Changing a nanobody against a PhoU domain-containing protein

The target is a PhoU domain-containing protein from Frankiaceae: MDDLDAAIAAADADYRRTASAHSQTTDRLVSLLATRIARDVRRVGAFRDATEIGVDSDHQLDVVCTLTAVLADRDGDPAVEQLAAQIRADLLRIGDTGHFHADNRLLQLPRTTSTIRRRQAHAVRPVHAPDCRRD

The starting nanobody, numbered sequentially along its chain: QVQLQESGGGLVEAGGSLRLSCLGSGLFSSLKRNGWFRQAPGKEREFVASIFSRGGYTNYADSVKGRFTISRDNAKNTVYLQMSSLKPEDTAVYYCAGIPRTIFDVWGQGTQVTVSS

Folding the sequences together gives this model.
Amino acid sequence: MDDLDAAIAAADADYRRTASAHSQTTDRLVSLLATRIARDVRRVGAFRDATEIGVDSDHQLDVVCTLTAVLADRDGDPAVEQLAAQIRADLLRIGDTGHFHADNRLLQLPRTTSTIRRRQAHAVRPVHAPDCRRD
Amino acid sequence: QVQLQESGGGLVEAGGSLRLSCLGSGLFSSLKRNGWFRQAPGKEREFVASIFSRGGYTNYADSVKGRFTISRDNAKNTVYLQMSSLKPEDTAVYYCAGIPRTIFDVWGQGTQVTVSS
Repeated sequence: MDDLDAAIAAADADYRRTASAHSQTTDRLVSLLATRIARDVRRVGAFRDATEIGVDSDHQLDVVCTLTAVLADRDGDPAVEQLAAQIRADLLRIGDTGHFHADNRLLQLPRTTSTIRRRQAHAVRPVHAPDCRRD
Repeated sequence: QVQLQESGGGLVEAGGSLRLSCLGSGLFSSLKRNGWFRQAPGKEREFVASIFSRGGYTNYADSVKGRFTISRDNAKNTVYLQMSSLKPEDTAVYYCAGIPRTIFDVWGQGTQVTVSS
């Protein structure tokens, strides 16, 4: 009777299940690659507290930062160029998954226990009160 | 040196939209990163959004992600915060800030945003 409708519904269910499984495996792969990248980034002493990296359109390391600080960028620090070469294969692999979009070019580096505690325990505090800038 | 001045604050109904502007003077182009922070009465100042001058990378606090958009117009020396789907908990003084070297060291005077329910 409506065997075609039932077949379409079954195929759509299978499609959604497969898409969900693919998304989950993609997320796991990206998370593991980001973990290896985080390890390599944080081995540079000045970048121990890094929580994010900026990745350019060629999937190369461009900036190393936290939520509220710029630790280094490629123009100002030769360590960034050296690190970019070291992690390039991992960044290219993340890029191949389609992970990098316009609003996803700050790659989040997986947290350590101390990184999680520091970020969650402290609201950003101003260095200086802005009210003393009145004319 | 760089000076930052916010504008565009005001009173808006919940669900409404508002665009904040931050005009930079002096060495505005030397800022590596611009940001918006906010402070509600009795609370600590909190991060809202930031944008890098290099590469245009953006970041948002979880509480505003999907509702706020930061942008930068280098020709006008201006940083914008487009706020939409505003909620009463967004009520705060909003500060524009900039990173000349490492941390946010340059601050505007703030602009009040009040979201009525």

None of these binders has been made or tested, and every structure and binding effect is a prediction.

1. What impact do I99L, R101G and I103T have on binding strength? Predicted binding falls sharply. In the binder's CDR3 loop, I99 rests against target A69 and V70, while R101 and I103 only graze the target's T68–V70 stretch. The variant cannot be placed reliably on the target, and no single change can be blamed. The starting design remains the template, the best design so far, on which each step builds.

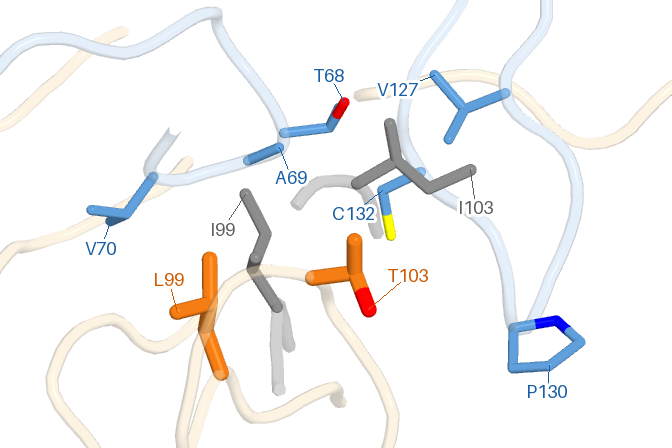
I99L and I103T near target T68, A69 and V70, with old side chains in gray, new ones in orange and target residues in blue. Only one of the repeated predictions is pictured each time, with dashes for its possible hydrogen bonds; the text counts only contacts that most of the models share.

2. Is the variant with T58E, N59R and I99L predicted to be the better binder? No, it is predicted to be far worse. In the template's CDR2, N59 hydrogen-bonds to target E52 and lies against L106, which binder T58 brushes. Arginine might seem a natural partner for E52, yet no dependable binding position emerges. The longer, charged side chains may fit poorly, but their effect cannot be separated from that of I99L.

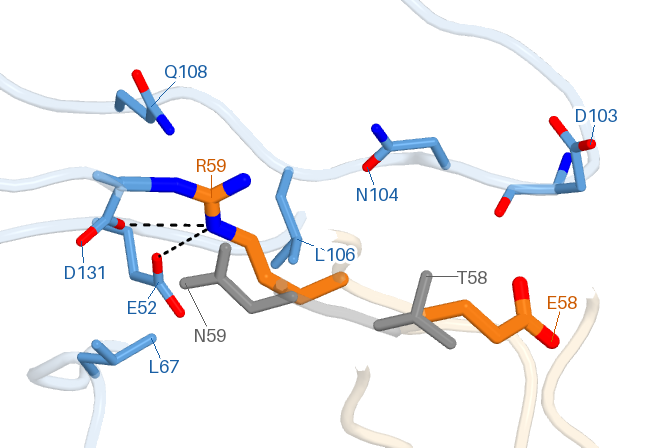
N59R and T58E beside target E52, L67, N104 and L106.

3. How do I99L, P100G and D105T rate as changes to binding? Very harmful, most likely: the modelled complex is no longer well defined. Binder P100 has no lasting target contact and D105 only skims target R133, so contacts explain little. Trading proline for glycine may loosen CDR3. I99L recurs in every step so far, but always in company, so its own effect is unknown.

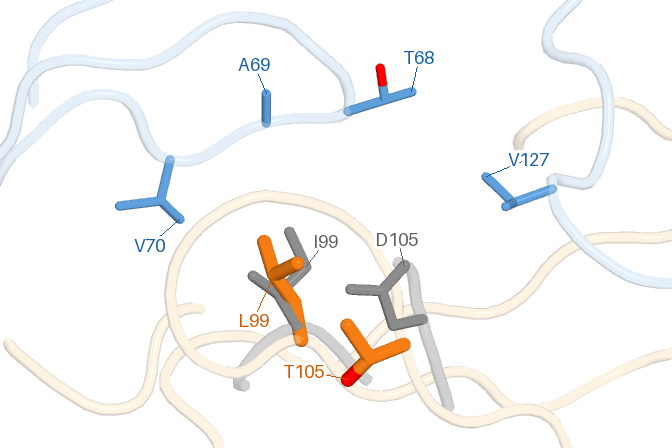
I99L and D105T, overlaid on the template's pose, with target T68, A69, V70 and V127.

4. What does R33M do to binding strength? Predicted binding increases. In CDR1, R33 hydrogen-bonds to the backbone of target T66, L67 and A69 and leans on V70. Methionine gives up those bonds but keeps the V70 contact. Elsewhere, binder T58 gains hydrogen bonds to target N104, and binder N59 meets target L67. Burying a charge beside this largely nonpolar loop plausibly costs more than the arginine's bonds repay. R33M enters the template.

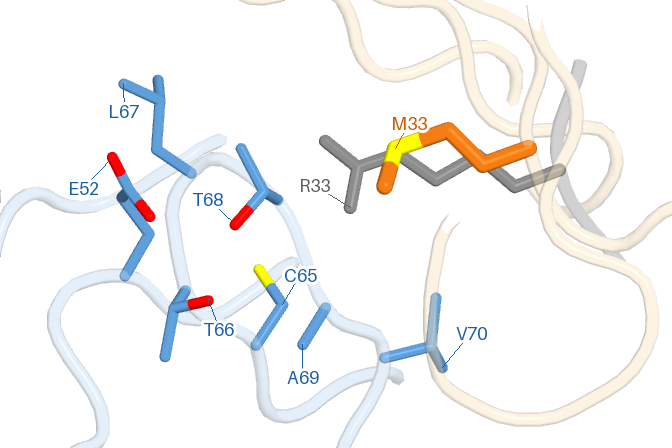
R33M beside the target stretch from C65 to V70.

5. Do Y57N, I99T and D105S make a better binder? No, the prediction is far worse, with no trustworthy pose. Binder Y57 spreads over target G54, V55, D62, V63, R105 and L106 and hydrogen-bonds to D62. Asparagine is probably too small to cover that surface, while threonine at 99 brings a polar group toward target A69 and V70. Either could matter; binder D105 has no steady contact to lose.

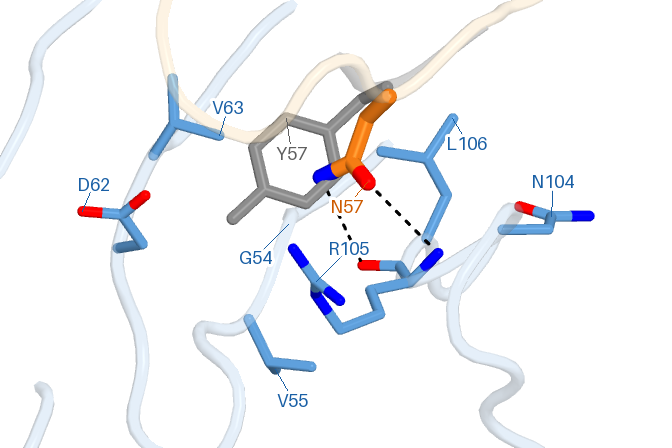
Y57N among target G54, V55, D62, V63, R105 and L106.

6. How does I103N rate as a change to binding? Neutral, most likely, as predicted binding is about the same. Both isoleucine and asparagine only brush target T68 and A69. A side chain so lightly engaged can apparently turn polar at little cost. The template keeps I103.

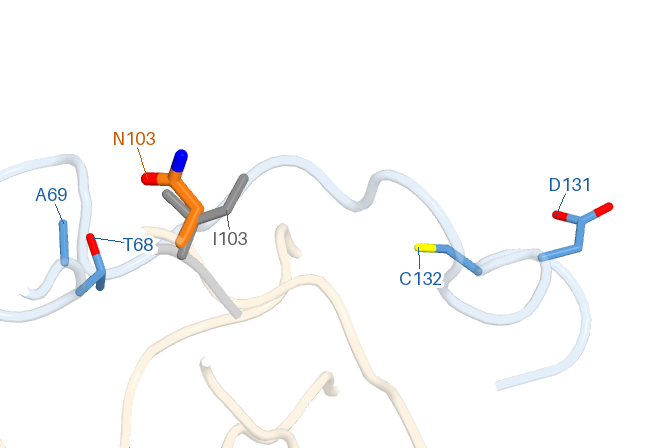
I103N near target T68, A69, D131 and C132.

7. How does F52S affect binding strength? Computed binding drops steeply. The ring of F52, in CDR2, covers a hydrophobic patch formed by target V63, C65 and V70. With serine, the binder finds no convincing position. This lone change suggests that a small polar side chain cannot supply the nonpolar contact needed here.

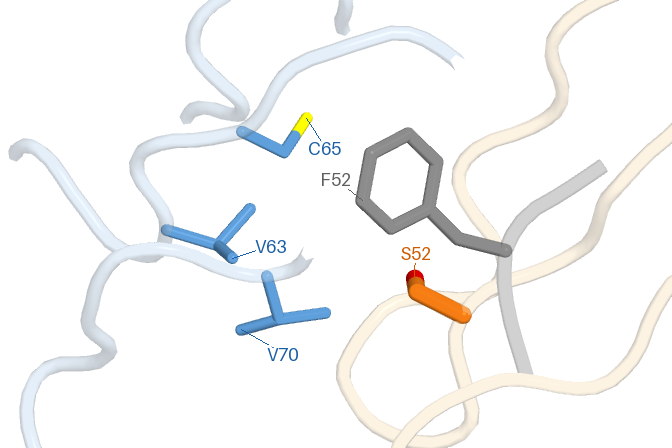
F52S facing target V63, C65 and V70.

8. Is the variant with N59D and I99G expected to bind better? No, far worse, and its placement becomes uncertain. Binder N59 hydrogen-bonds to target E52 and R119 and touches L67 and L106. Aspartate could attract R119, but would also put a negative charge beside E52. Glycine at 99 removes the side chain that meets target A69 and V70. Both are plausible causes.

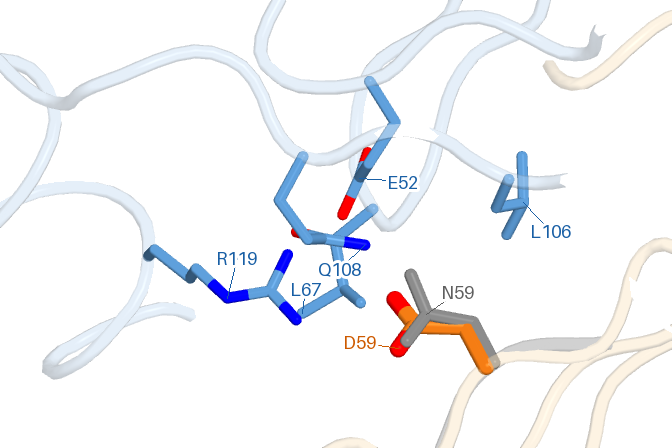
N59D, overlaid on the template's pose, near target E52, L67, L106 and R119.

9. How should F104H be rated? Very harmful to predicted binding, leaving no reliable pose. Binder F104, in CDR3, sits against target T68. Histidine keeps a ring but is smaller and more polar. The loss is larger than this modest contact would suggest, so the phenylalanine may also support the shape of its own loop.

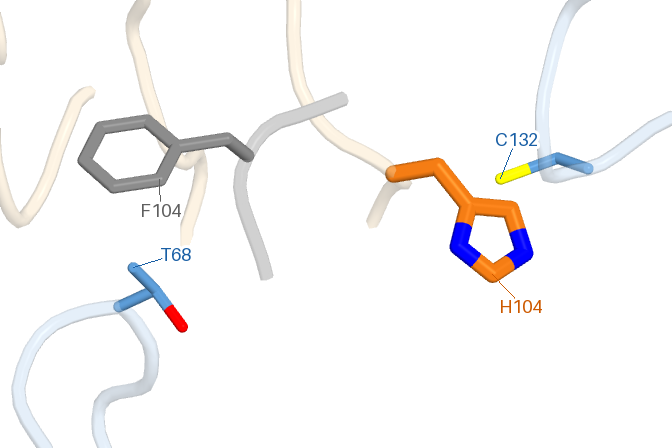
F104H, overlaid on the template's pose, with target T68 and C132.

10. What is the impact of N59L and D105E? Modelled binding strength increases. Leucine gives up the asparagine's hydrogen bonds to target E52 and R119 and nestles against E52, L67 and L106. Binder E105 just reaches target R134, whereas D105 has no steady partner. A hydrophobic side chain beside the target's leucines is a reasonable explanation, though the gain belongs to the pair. Both changes join the template.

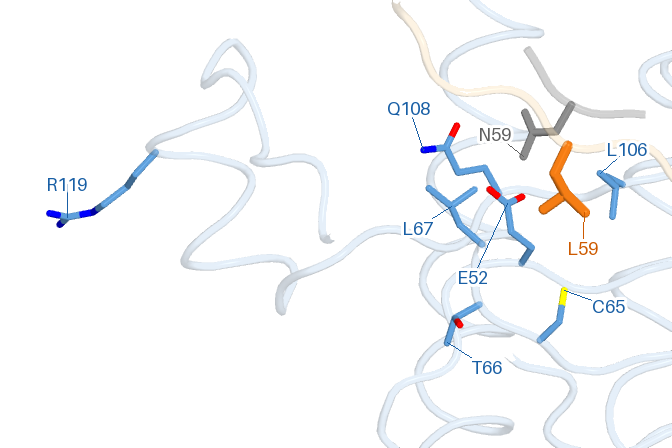
N59L among target E52, L67, L106 and R119.

11. Are S50W, R54P and Y57G predicted to improve the binder? No, they make it far worse, with no credible docking. Binder R54 forms salt bridges with target D62 and D75, which proline cannot make, and glycine removes the Y57 ring that lies across target V63, R105 and L106. Tryptophan also adds bulk where S50 grazes target L67. Any of these CDR2 changes could be responsible.

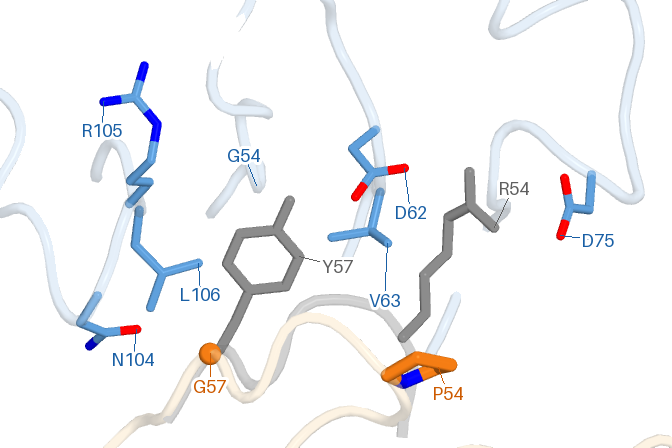
Y57G and R54P, overlaid on the template's pose, with target D62, V63, D75, R105 and L106.

12. How does L59H rate? Harmful, most likely, since predicted binding weakens. Histidine hydrogen-bonds to target E52 and still touches L67, but loses the leucine's contact with L106. The binder shifts, so its F37 meets target V124 while its F47 leaves target T68. Nonpolar fit at position 59 appears to be worth more than a hydrogen bond to E52, and L59 stays.

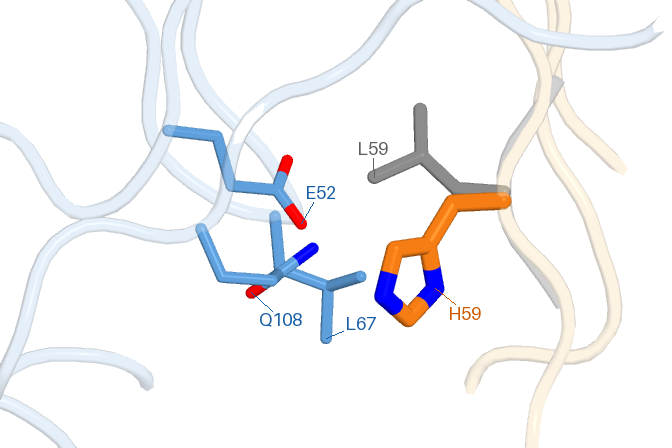
L59H near target E52, L67 and Q108, with the template overlaid on the variant's pose.

13. What happens to binding strength with I99W? It is predicted to decrease greatly. Isoleucine fits against target A69 and V70, whereas the tryptophan variant has no well-defined position. The likely reason is that the space beside this target loop cannot hold so large a ring system.

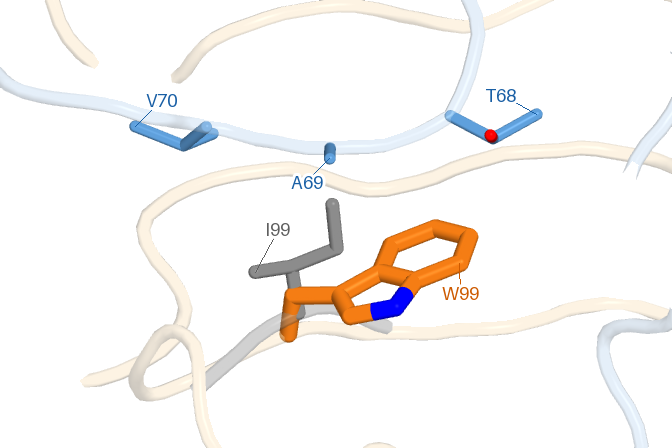
I99W, overlaid on the template's pose, beside target T68, A69 and V70.

14. Is the variant with F52V, I99L and T102Q the better binder? Yes, it is predicted to be better. V52 keeps target V70 but releases V63 and C65. L99 only grazes target T68 and A69, Q102 lacks the backbone hydrogen bond between T102 and target V70, and binder K32 loses target V70 and its salt bridge with D73. In return, binder M33 extends onto target T68 and A69, and binder S50 hydrogen-bonds to the backbone of target L67. Closer seating on that loop may outweigh the losses, though no change can be credited alone. All three enter the template, including I99L, which is evidently acceptable in this setting.

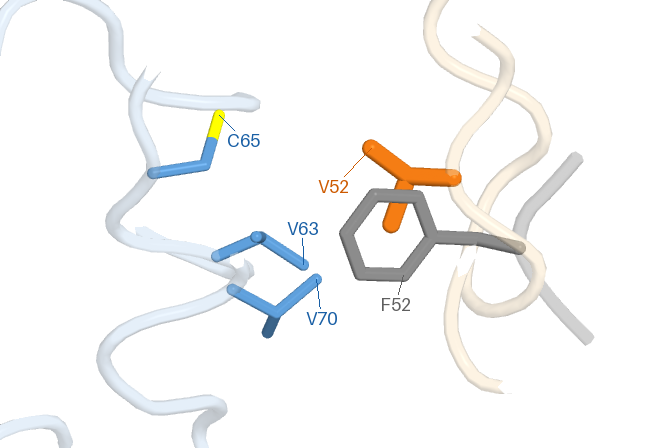
F52V facing target V63, C65 and V70.

15. How do M33F and R54N rate together? Very harmful, by prediction, with no dependable pose. Binder M33 lies along target T68, A69 and V70, where a rigid ring may not fit as flexible methionine does. Asparagine at 54 cannot maintain the arginine's salt bridges with target D62 and D75. The step does not distinguish crowding from lost charge.

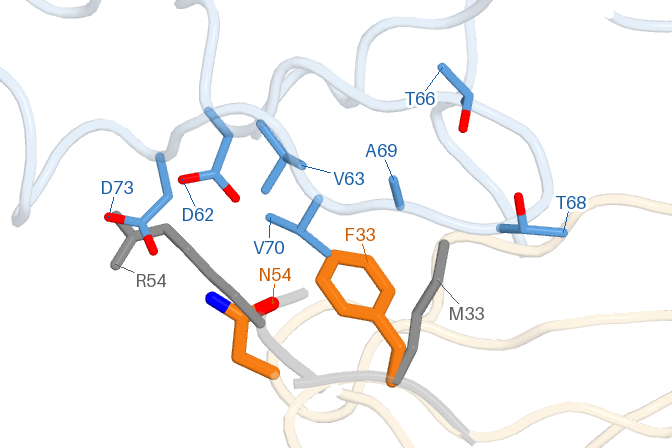
R54N and M33F, overlaid on the template's pose, with target D62, V63, T68, A69, V70 and D73.

16. What effect does M33R have on binding strength? Predicted binding falls sharply. The change puts a charge where methionine meets target T68, A69 and V70, and the binder can no longer be placed with confidence. The direction agrees with step 4. Since the starting design does accommodate arginine, the intervening changes seem to have made the interface more dependent on methionine.

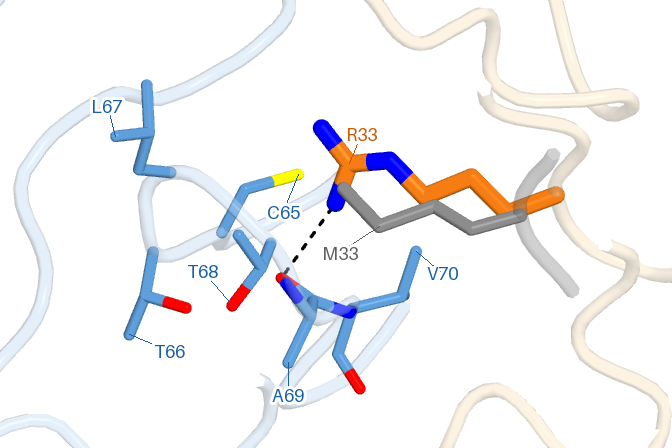
M33R beside the target stretch from C65 to V70.

17. Is the variant with R54S, G56L and I103V predicted to bind better? No, far worse. S54 keeps none of the arginine's contacts, including the salt bridges with target D62 and D75. Where G56 grazes target N104, L56 also skims D62, D103 and R105, and V103 loses a faint contact with target P130. The pose shifts, bringing binder L99 against target A69. The missing salt bridges are a plausible cause, but R54S is not tested alone.

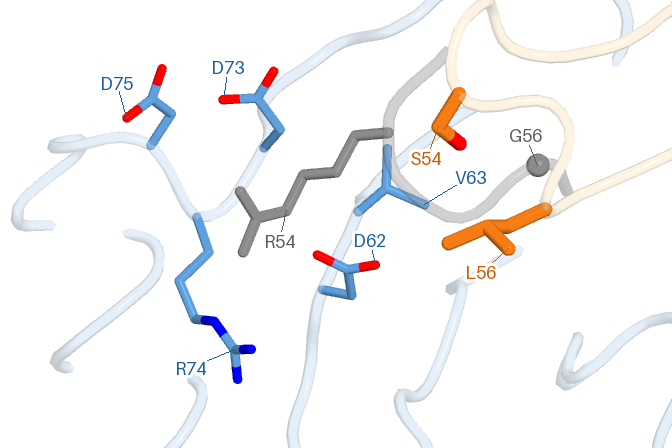
R54S and G56L with target D62, V63, D73, R74 and D75.

The best design overall comes from step 14. It carries R33M, F52V, N59L, I99L, T102Q and D105E, has a confidently modelled interface, and is predicted to bind far better than the start: QVQLQESGGGLVEAGGSLRLSCLGSGLFSSLKMNGWFRQAPGKEREFVASIVSRGGYTLYADSVKGRFTISRDNAKNTVYLQMSSLKPEDTAVYYCAGLPRQIFEVWGQGTQVTVSS

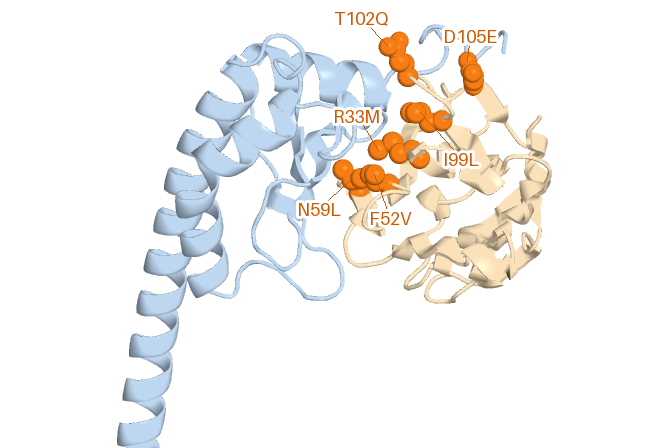
The final complex, with the target in pale blue, the binder in pale orange and side chains that differ from the start as orange spheres.

The predictions favor a binder that covers the target's L67–V70 stretch with mostly nonpolar side chains. Methionine is preferred to arginine at binder position 33 and phenylalanine to histidine at 104, while binder F47 and the hydrogen bond from S50 add to the contact. Position 52 appears to need a hydrophobic residue against target V70, with valine sufficient alongside L99 and Q102. Position 99 accepts isoleucine or, in that combination, leucine. At 59, leucine is favored against target L67 and L106.

Polar contacts are favored beside this patch. Binder R54 pairs with target D62 and D75, binder Y57 covers a broad surface and bonds to target D62, and binder T58 bonds to target N104. The binder's own D62, in the framework, pairs with target R111. Every variant replacing R54 or Y57 fares far worse, although always with other changes present. Binder position 103, at the edge, tolerates asparagine.

The clearest things to avoid, according to the predictions, are arginine at 33, serine at 52, histidine at 59 or 104, and tryptophan at 99. Around the central target loop, a well-sized nonpolar side chain appears to count for more than extra hydrogen bonds or bulk.